# Shaping a nanobody to an IclR-type helix-turn-helix protein

A phenylalanine on a loop stands out in the otherwise mostly helical site considered here. The target is an HTH IclR-type domain-containing protein, or possibly one domain of it, from Candidatus Bathyarchaeota archaeon. The binder is a nanobody. All structures and binding outcomes here are computed, and none is measured in the laboratory.

Target sequence: MERSEELERVDRFLEYLAVDRGWHTLEECAGVLGVGLDTAREVVRLLASVGFVDYDEGRGVVRISPDLAGFIVESP

Starting nanobody: QVQLVESGGGPVEAGGSLRLSCAASGRTSDIFMLAWFRQAPGKEREFLSVLLWSSGLASIADSVKGRFTMSRDPAKITVYLQMNGLKPEDTAVYYCAATLDPGNDADRIEDYFDDWGQGTQVTVSS

In silico complex, binder last:
């Protein structure tokens, strides 16, 4: 997979989470990212570590960080 | 591998502002994220902000939110840290870092970043 395609998937994923700001399952996130569940978990952990998403590992759910959602939706 | 060079540090009075720059060179097409960290004497490295290179979307750590912002100039392959309302406790060496692979696990936030600059000193006088 080319680097630019991977980056575009992450941007699209964050936009997806920003439109529906509730909690999403990791399985749903994997589907949106177009990757396997283990890869999705690694990507979500990175995004959570740097503050783009909230990740509740115990429940297996992810949401956009509340601080970011307004910026993402307003950037067409 | 990506080479990162920070600049724009120096002495500044409390309440002042500085803009740090980090210019990237080498295999820059592989950059996924660029981040700013700092390290004060005797302290562990502190994460400040990150920017997704593809979109320019940035996240700022709570400790400096409202005072620091991160941005980019894609033509220069450069990211910036705008620091306002500087305080003596902001005195530190400021580092730019890059990650090229979003799928790797790490225990600490700094371990996600593969390439690091040499740092630029910011000294805030009271």
């Amino acid at each position: 997979m080319e680097r630019s395609e991977e980056l575009e998937r992450v941007d699209r994923f964050l936009e997806y989470l920003a439109v529906d700001r509730g909690w999403h399952t990791l399985e749903e996130c994997a589907g949106v990212l177009g990757v396997g569940l283990d890869t999705a978990r690694e990507v979500v952990r990175l995004l959570a570590s740097v503050g783009f998403v909230d990740y509740d590992e115990g429940r297996g759910v992810v949401r956009i960080s509340p601080d970011l959602a307004g910026f993402i939706v307003e950037s067409p | 591998q990506v080479q990162l060079v920070e600049s724009g540090g120096g002495p500044v009075e409390a309440g002042g502002s500085l803009r740090l720059s980090c210019a990237a060179s080498g295999r820059t097409s592989d950059i996924f994220m660029l981040a700013w960290f700092r390290q004060a004497p005797g302290k562990e490295r502190e994460f400040l902000s990150v920017l997704l290179w593809s979109s320019g979307l940035a996240s700022i750590a709570d400790s400096v939110k409202g005072r620091f912002t991160m941005s980019r100039d894609p033509a220069k392959i450069t990211v910036y840290l705008q620091m306002n309302g500087l305080k003596p406790e902001d005195t530190a060496v400021y580092y730019c870092a890059a990650t090229l692979d979003p799928g790797n696990d790490a225990d600490r936030i700094e371990d996600y970043f593969d390439d690091w600059g040499q740092g630029t000193q910011v000294t805030v006088s009271s």

Numbering runs sequentially along each chain and follows no antibody scheme. Changes are always in the binder, mostly in its binding loops, CDR1 to CDR3. Each trial modifies the template, the best design so far, and its changes carry forward only if they improve on it.

## CDR3 along the helices

Trial 1. In CDR3, Leu100 makes a backbone hydrogen bond to the target's Arg3, and Ile109 rests against target Ser49 and Val50. Could L100N with I109V weaken the interaction?

Prediction: Unlikely; it should stay similar. Asn100 keeps the bond, which needs no particular side chain. The shorter Val109 loses target Val50, but binder Phe113 now reaches it, perhaps compensating.

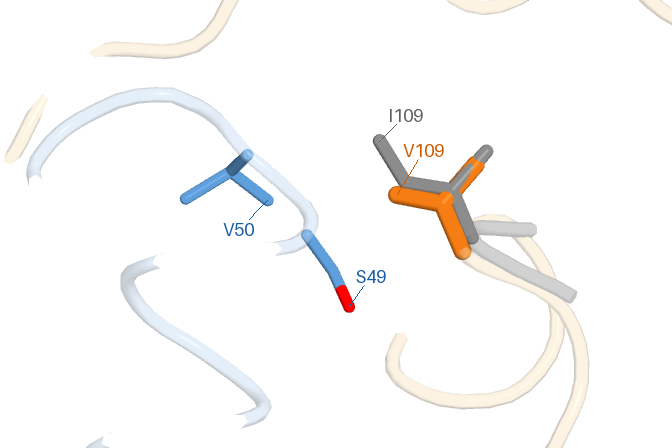
I109V beside target Ser49 and Val50, with the old side chain gray, the new one orange and target residues blue. Each close-up shows one of several predicted models, with close polar atoms joined by dashes; the discussion ignores those that don't recur across predictions.

Trial 2. Gly103 grazes target Glu42. Asp105 lies against that same acid, like charge to like, while forming a salt bridge with target Arg45. Are G103L and D105S worth making?

Prediction: Not for binding; no change is expected. Ser105 hydrogen-bonds to Glu42, and Leu103 skims target Glu6, Thr39 and Val43. Losing both a repulsion and an attraction may even out.

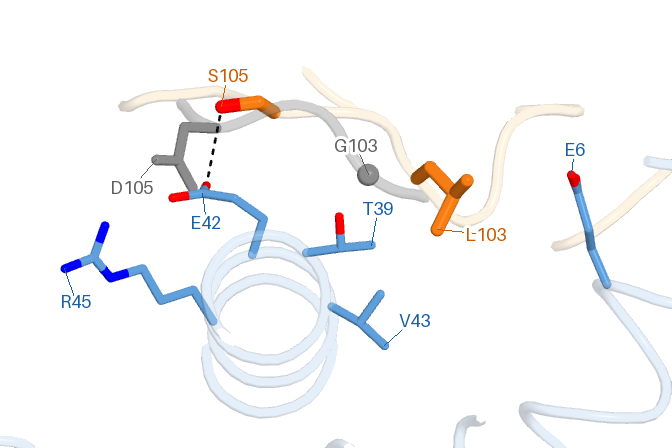
D105S and G103L with target Glu6, Thr39, Glu42, Val43 and Arg45.

Trial 3. Tyr112, late in CDR3, lies over target Leu46 and Ser49. With Y112F, is binding tightened or loosened?

Prediction: Loosened, by the look of it. Phenylalanine keeps both partners, and binder Ala106 and Asp107 even gain bonds to target Arg45. The missing hydroxyl seems to matter, though the contacts do not show why.

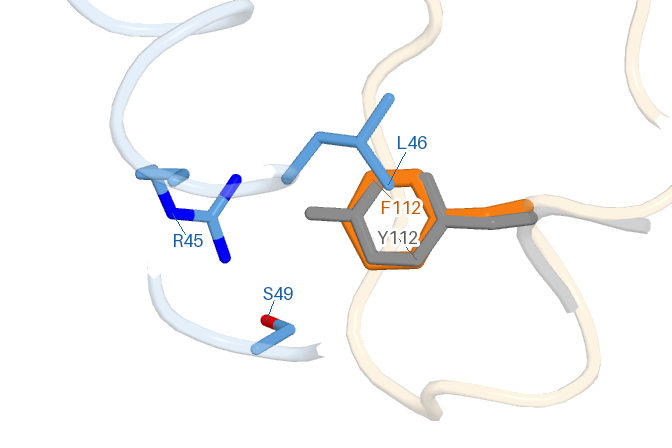
Y112F with target Arg45, Leu46 and Ser49.

## CDR2 and the edge of CDR3

Trial 4. In CDR2, Leu52 meets the target's loop phenylalanine, Phe52, and Ser54 hydrogen-bonds to target Asp11. Would swapping the template for the L52T, S54T variant improve it?

Prediction: No, a setback is expected. Thr52 still meets Phe52, but Thr54 loses the hydrogen bond, and binder Met33 leaves target Leu46. Less hydrophobic surface or the lost bond could be responsible.

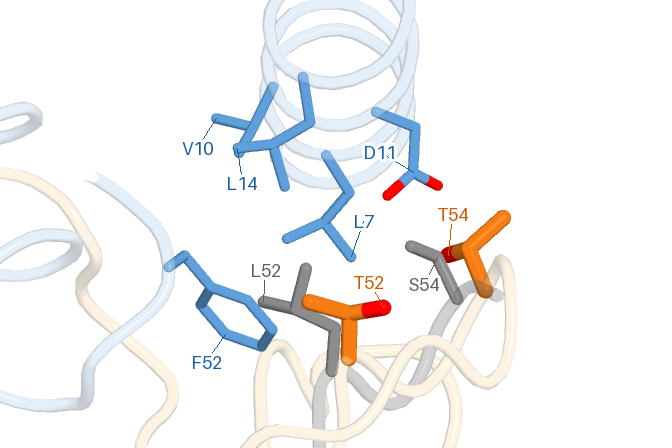
L52T and S54T with target Leu7, Val10, Asp11, Leu14 and Phe52.

Trial 5. Could S54I alone, which removes the hydroxyl that bonds to target Asp11, weaken the interaction?

Prediction: Unlikely; it should strengthen it. Ile54 settles against target Leu7 and Glu8, while binder Ser55 draws closer to Asp11. Covering nonpolar surface on this helix probably outweighs one hydrogen bond, especially as Ser55 still supplies the acid with a partner. S54I enters the template.

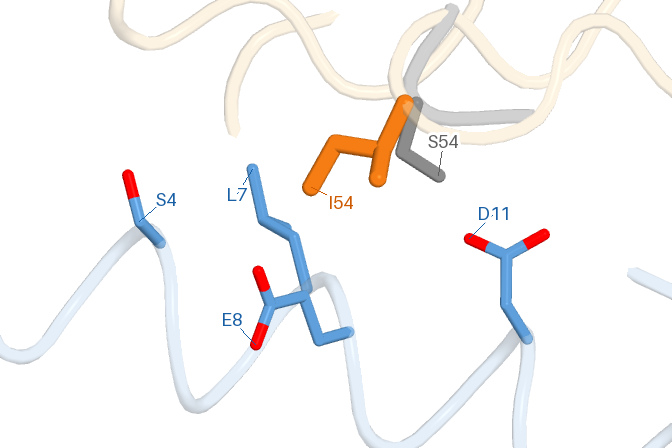
S54I with target Ser4, Leu7, Glu8 and Asp11.

Trial 6. In CDR3, Asn104 brushes target Glu42, and Ala106 has no lasting target contact. Is there anything to gain from N104K with A106G?

Prediction: Probably not; binding is expected to fall. Lys104 forms no salt bridge with Glu42, and Gly106 stays out of contact. Glycine might make the loop floppier, but the contacts leave the loss unexplained.

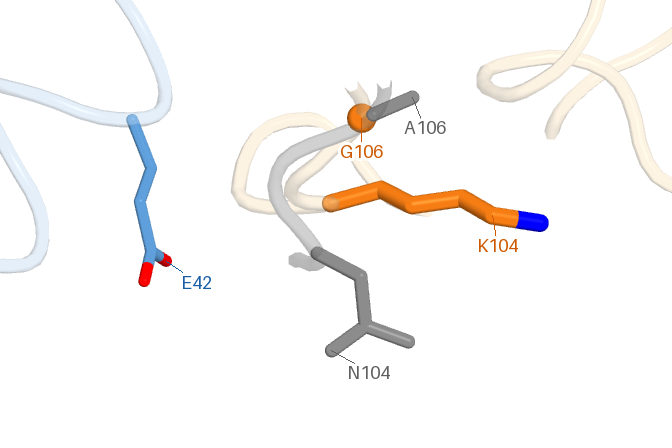
N104K and A106G with target Glu42.

Trial 7. Binder Leu52 sits against target Phe52. Does L52I tighten or loosen binding?

Prediction: It appears to loosen it. Isoleucine keeps that contact, but binder Ile54 slips off target Leu7 and Ser55 sits less snugly on Asp11. A branch so near the backbone may nudge CDR2 away from the helix.

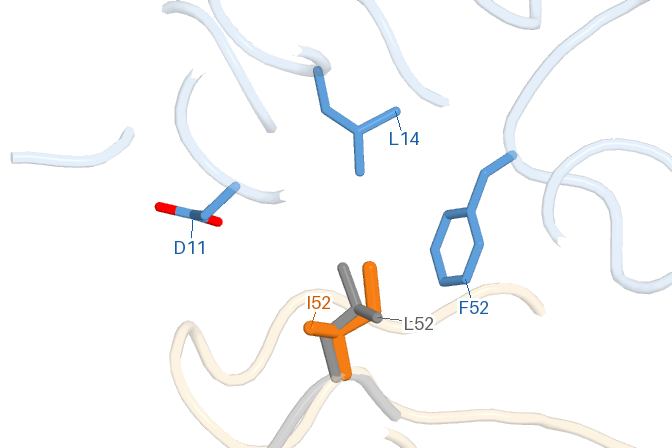
L52I with target Asp11, Leu14 and Phe52.

## Around the target's loop and Leu46

Trial 8. Ser59 of CDR2 hydrogen-bonds to the backbone of target Val50 and Gly51 and touches Phe52. Would the S59P variant improve on the template?

Prediction: No, a large setback is expected. The nanobody can no longer be placed reliably on the target. Proline has neither a hydroxyl nor a backbone NH to donate, and it may also distort the strand.

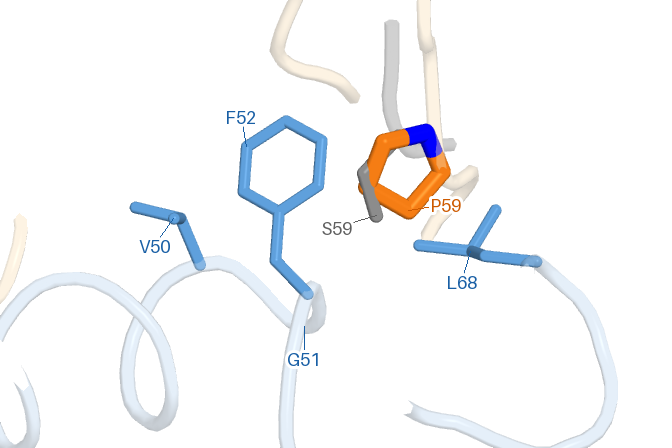
S59P with target Val50, Gly51, Phe52 and Leu68.

Trial 9. In the template carrying Ile54, Tyr112 leans on target Leu46. Could Y112F weaken the interaction here?

Prediction: Yes, it likely does. Phe112 touches Leu46 and Ser49, and binder Asp105 moves against target Glu42. That meeting of acids may hurt, but the feature shared with trial 3 is the missing hydroxyl.

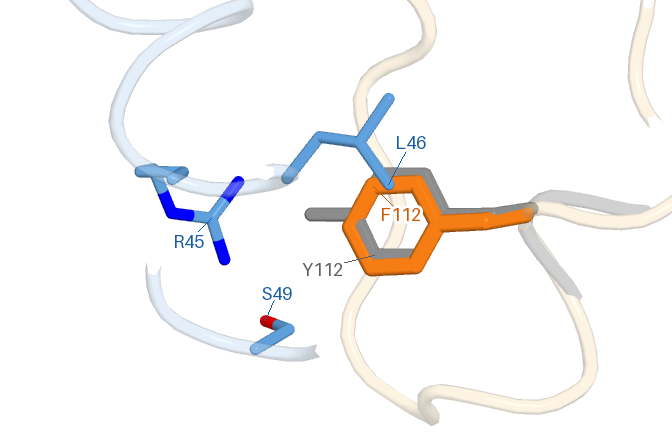
Y112F with target Arg45, Leu46 and Ser49.

Trial 10. Ala58 of CDR2 lies at the fringe of target Phe52 and Leu68. Is A58Q worth trying?

Prediction: Probably not; weaker binding is expected. The longer, polar glutamine makes the same faint contacts, while binder Asp105 again presses on target Glu42. No clear cause emerges.

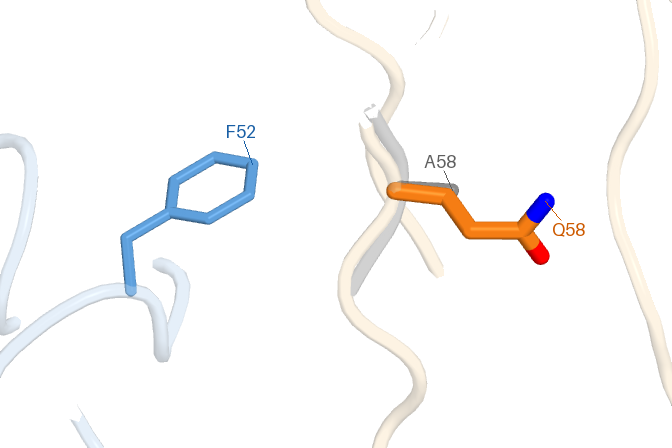
A58Q with target Phe52.

Trial 11. Leu57 of CDR2 nestles among target Phe52, Phe71 and Ile72. In CDR3, Pro102 grazes target Leu46 and Tyr112 rests on it. With L57I, P102L and Y112R, is binding tightened or loosened?

Prediction: Greatly loosened, it seems. Leu102 reaches target Glu6, Leu7 and Val10, and Arg112 keeps Leu46, but Ile57 loses Phe71. Binder Met33 leaves target Val50, and the Asp105 bridge to target Arg45 breaks. A charge beside hydrophobic Leu46 may be costly, though no change is isolated.

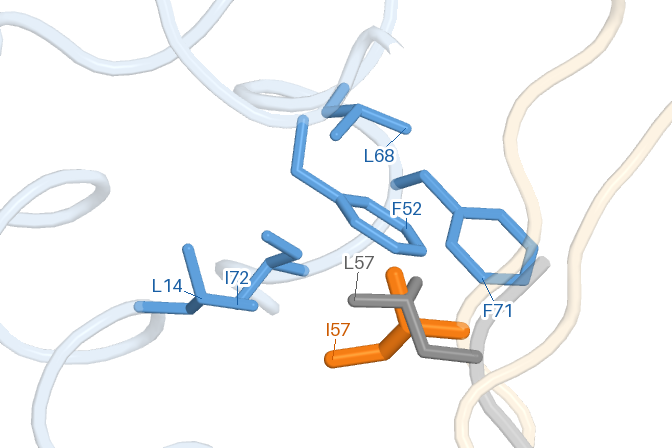
L57I with target Leu14, Phe52, Leu68, Phe71 and Ile72.

Trial 12. Ser59 bonds to the target's backbone at Val50 and Gly51, Asn104 skims target Glu42, and Tyr112 covers target Leu46. Would S59P, N104L and Y112R make a better template?

Prediction: No, they should be a major setback. No dependable bound arrangement emerges. Proline alone did as much in trial 8, so little can be learned about the other changes.

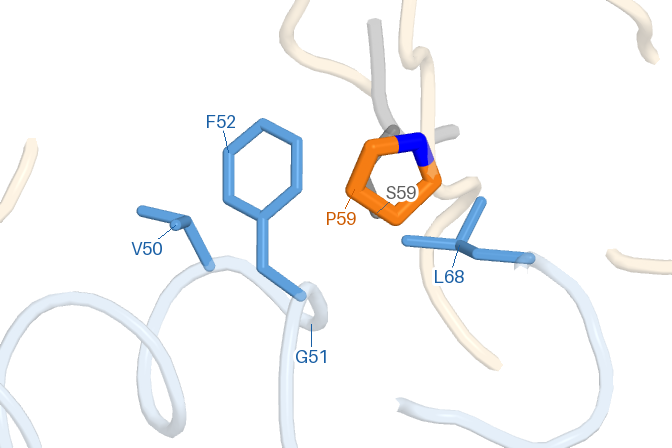
S59P with target Val50, Gly51, Phe52 and Leu68.

## CDR3 and its neighbouring loops

Trial 13. Gly103 lightly touches target Glu42, and Ile109 meets target Ser49. Could G103A with I109V weaken the interaction?

Prediction: Unlikely; it should grow stronger. Ala103 brushes target Thr39, Glu42 and Val43, and Val109 keeps Ser49. Binder Phe113 gains target Val50, and Asp105 moves clear of Glu42. Alanine may steady the loop while valine makes room for Phe113, but neither is tested alone. Both join the template.

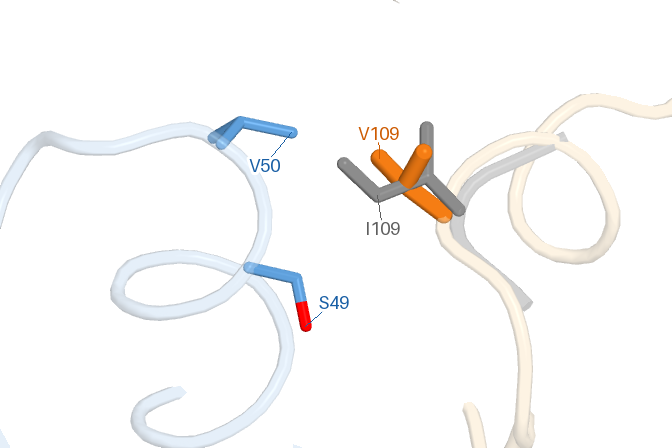
I109V with target Ser49 and Val50.

Trial 14. Asp105 now has only its salt bridge to target Arg45. Is D105S worthwhile?

Prediction: Not for binding, which should stay level. Ser105 has no persistent target contact. The bridge seems to add little, perhaps because water competes for both charges.

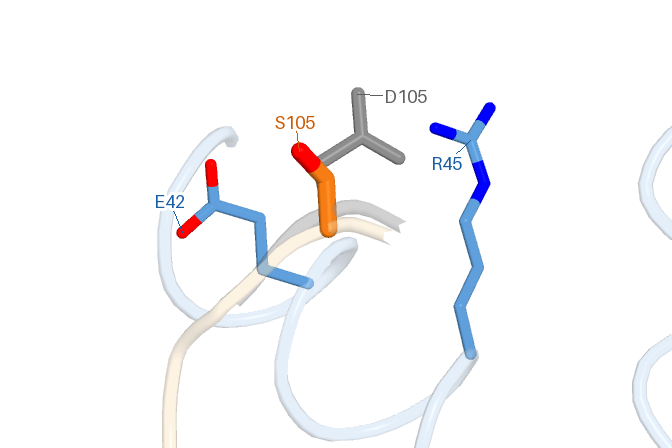
D105S with target Glu42 and Arg45.

Trial 15. Leu52 touches target Phe52, and the Leu100 backbone bonds to target Arg3. Do L52I and L100N tighten or loosen binding?

Prediction: They appear to loosen it. Both contacts survive, and Asn100 also lies against Arg3. However, binder Ile54 trades target Leu7 for Asp11, and Asp105 loses its bridge. The echo of trial 7 suggests L52I as the cause.

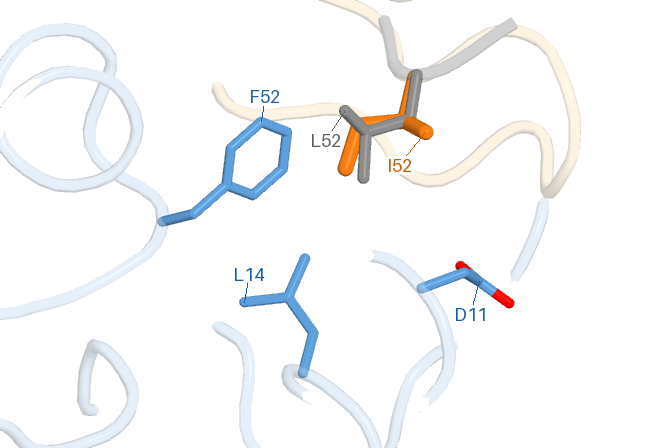
L52I with target Asp11, Leu14 and Phe52.

Trial 16. Tyr112 spans target Leu46 and Ser49. Would the Y112M variant improve on the template?

Prediction: No, a step back is expected. Methionine keeps both partners. Binder Asp107 takes over the bridge to target Arg45 from Asp105, which approaches target Glu42. A flexible chain may support the loop less well than tyrosine's hydroxyl-bearing ring.

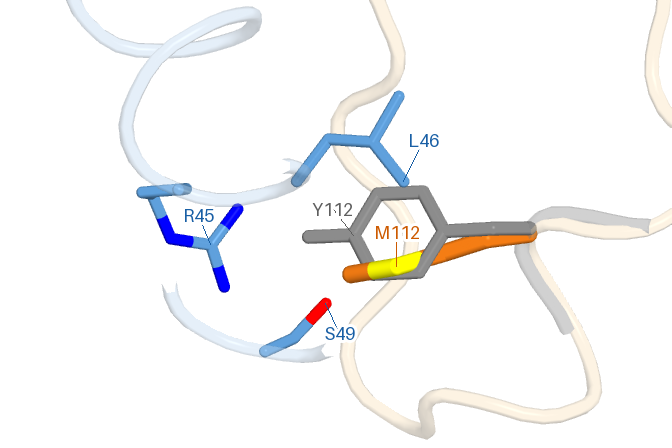
Y112M with target Arg45, Leu46 and Ser49.

Trial 17. Ile31 of CDR1 grazes target Leu7. In CDR3, Thr99 has no regular target partner and Asn104 brushes target Glu42. Could I31L, T99N and N104K weaken the interaction?

Prediction: Unlikely; they should strengthen it. The new residues touch only lightly: Leu31 at Leu7, Asn99 at target Leu46, and Lys104 at Glu42 and Leu46. Target Arg45 gains a bond from the binder's Ala106 backbone and a bridge from Asp107, although Asp105 nears Glu42. CDR3 may be better seated, but similar Arg45 contacts accompanied a loss in trial 3, and N104K was part of a loss in trial 6. The changes enter the template together, with the credit unassigned.

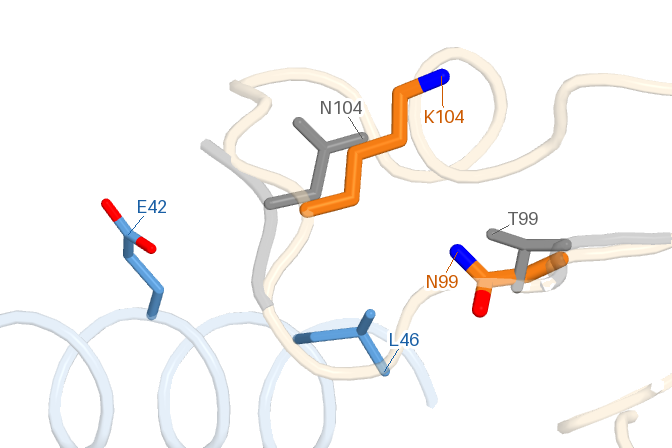
N104K and T99N with target Glu42 and Leu46.

Trial 18. Met33 of CDR1 covers target Leu46 and Val50, Leu52 meets target Phe52, and Leu100 bonds to target Arg3. Are M33L, L52I and L100N worth making?

Prediction: Not for binding; little difference is expected. Ile52 and Asn100 keep their partners, while Leu33 only skims Leu46 and Phe52. Binder Asp30 gains Arg3, but Ile54 leaves target Glu8 and Ser55 eases off Asp11. The earlier cost of L52I may be offset here or depend on its surroundings.

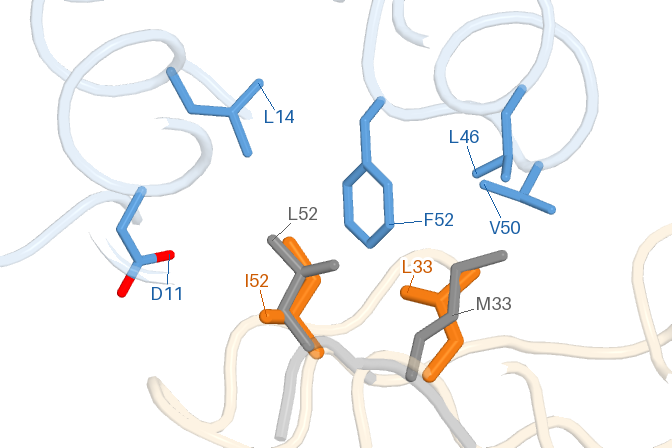
L52I and M33L with target Asp11, Leu14, Leu46, Val50 and Phe52.

## What the target wants

The best design comes from trial 17 and carries I31L, S54I, T99N, G103A, N104K and I109V. It is predicted to bind far better than the starting nanobody, with a confidently modelled interface.

Final nanobody: QVQLVESGGGPVEAGGSLRLSCAASGRTSDLFMLAWFRQAPGKEREFLSVLLWISGLASIADSVKGRFTMSRDPAKITVYLQMNGLKPEDTAVYYCAANLDPAKDADRVEDYFDDWGQGTQVTVSS

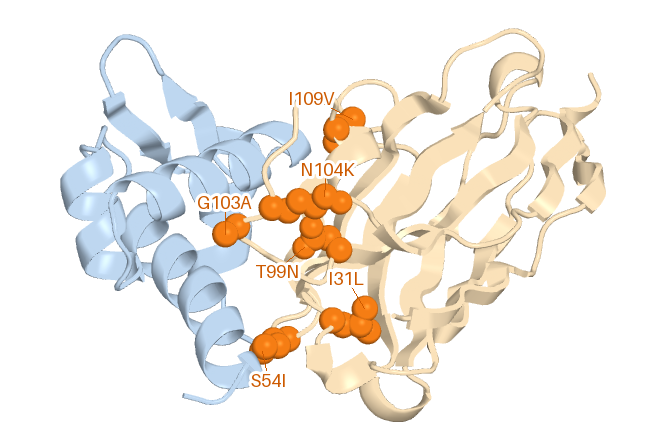
The final complex, with the target pale blue, the binder pale orange and side chains that differ from the start as orange spheres.

The predictions favor hydrophobic cover for the site's core. Binder Phe32 meets target Leu7 and Val10, while binder Met33, Phe47, Val50 and Phe113 gather around target Val50. Binder Leu52 and Leu57 flank target Phe52. The clearest single gain is isoleucine at binder position 54, against target Leu7 and Glu8.

They also favor a few well-placed polar groups: binder Ser59 at the backbone of target Val50 and Gly51, Ser55 at target Asp11, and Tyr112 over target Leu46 and Ser49. In CDR3, Ala103 with Val109 is preferred, as is Asn99 with Lys104 when CDR1 carries Leu31. Binder Lys65 pairs with target Asp67, and Asp105 and Asp107 with target Arg45, though Asp105 appears dispensable.

The predictions argue most strongly against proline at binder position 59. They also discourage replacing Tyr112, placing glutamine at 58 and, in most settings, putting isoleucine or threonine at 52.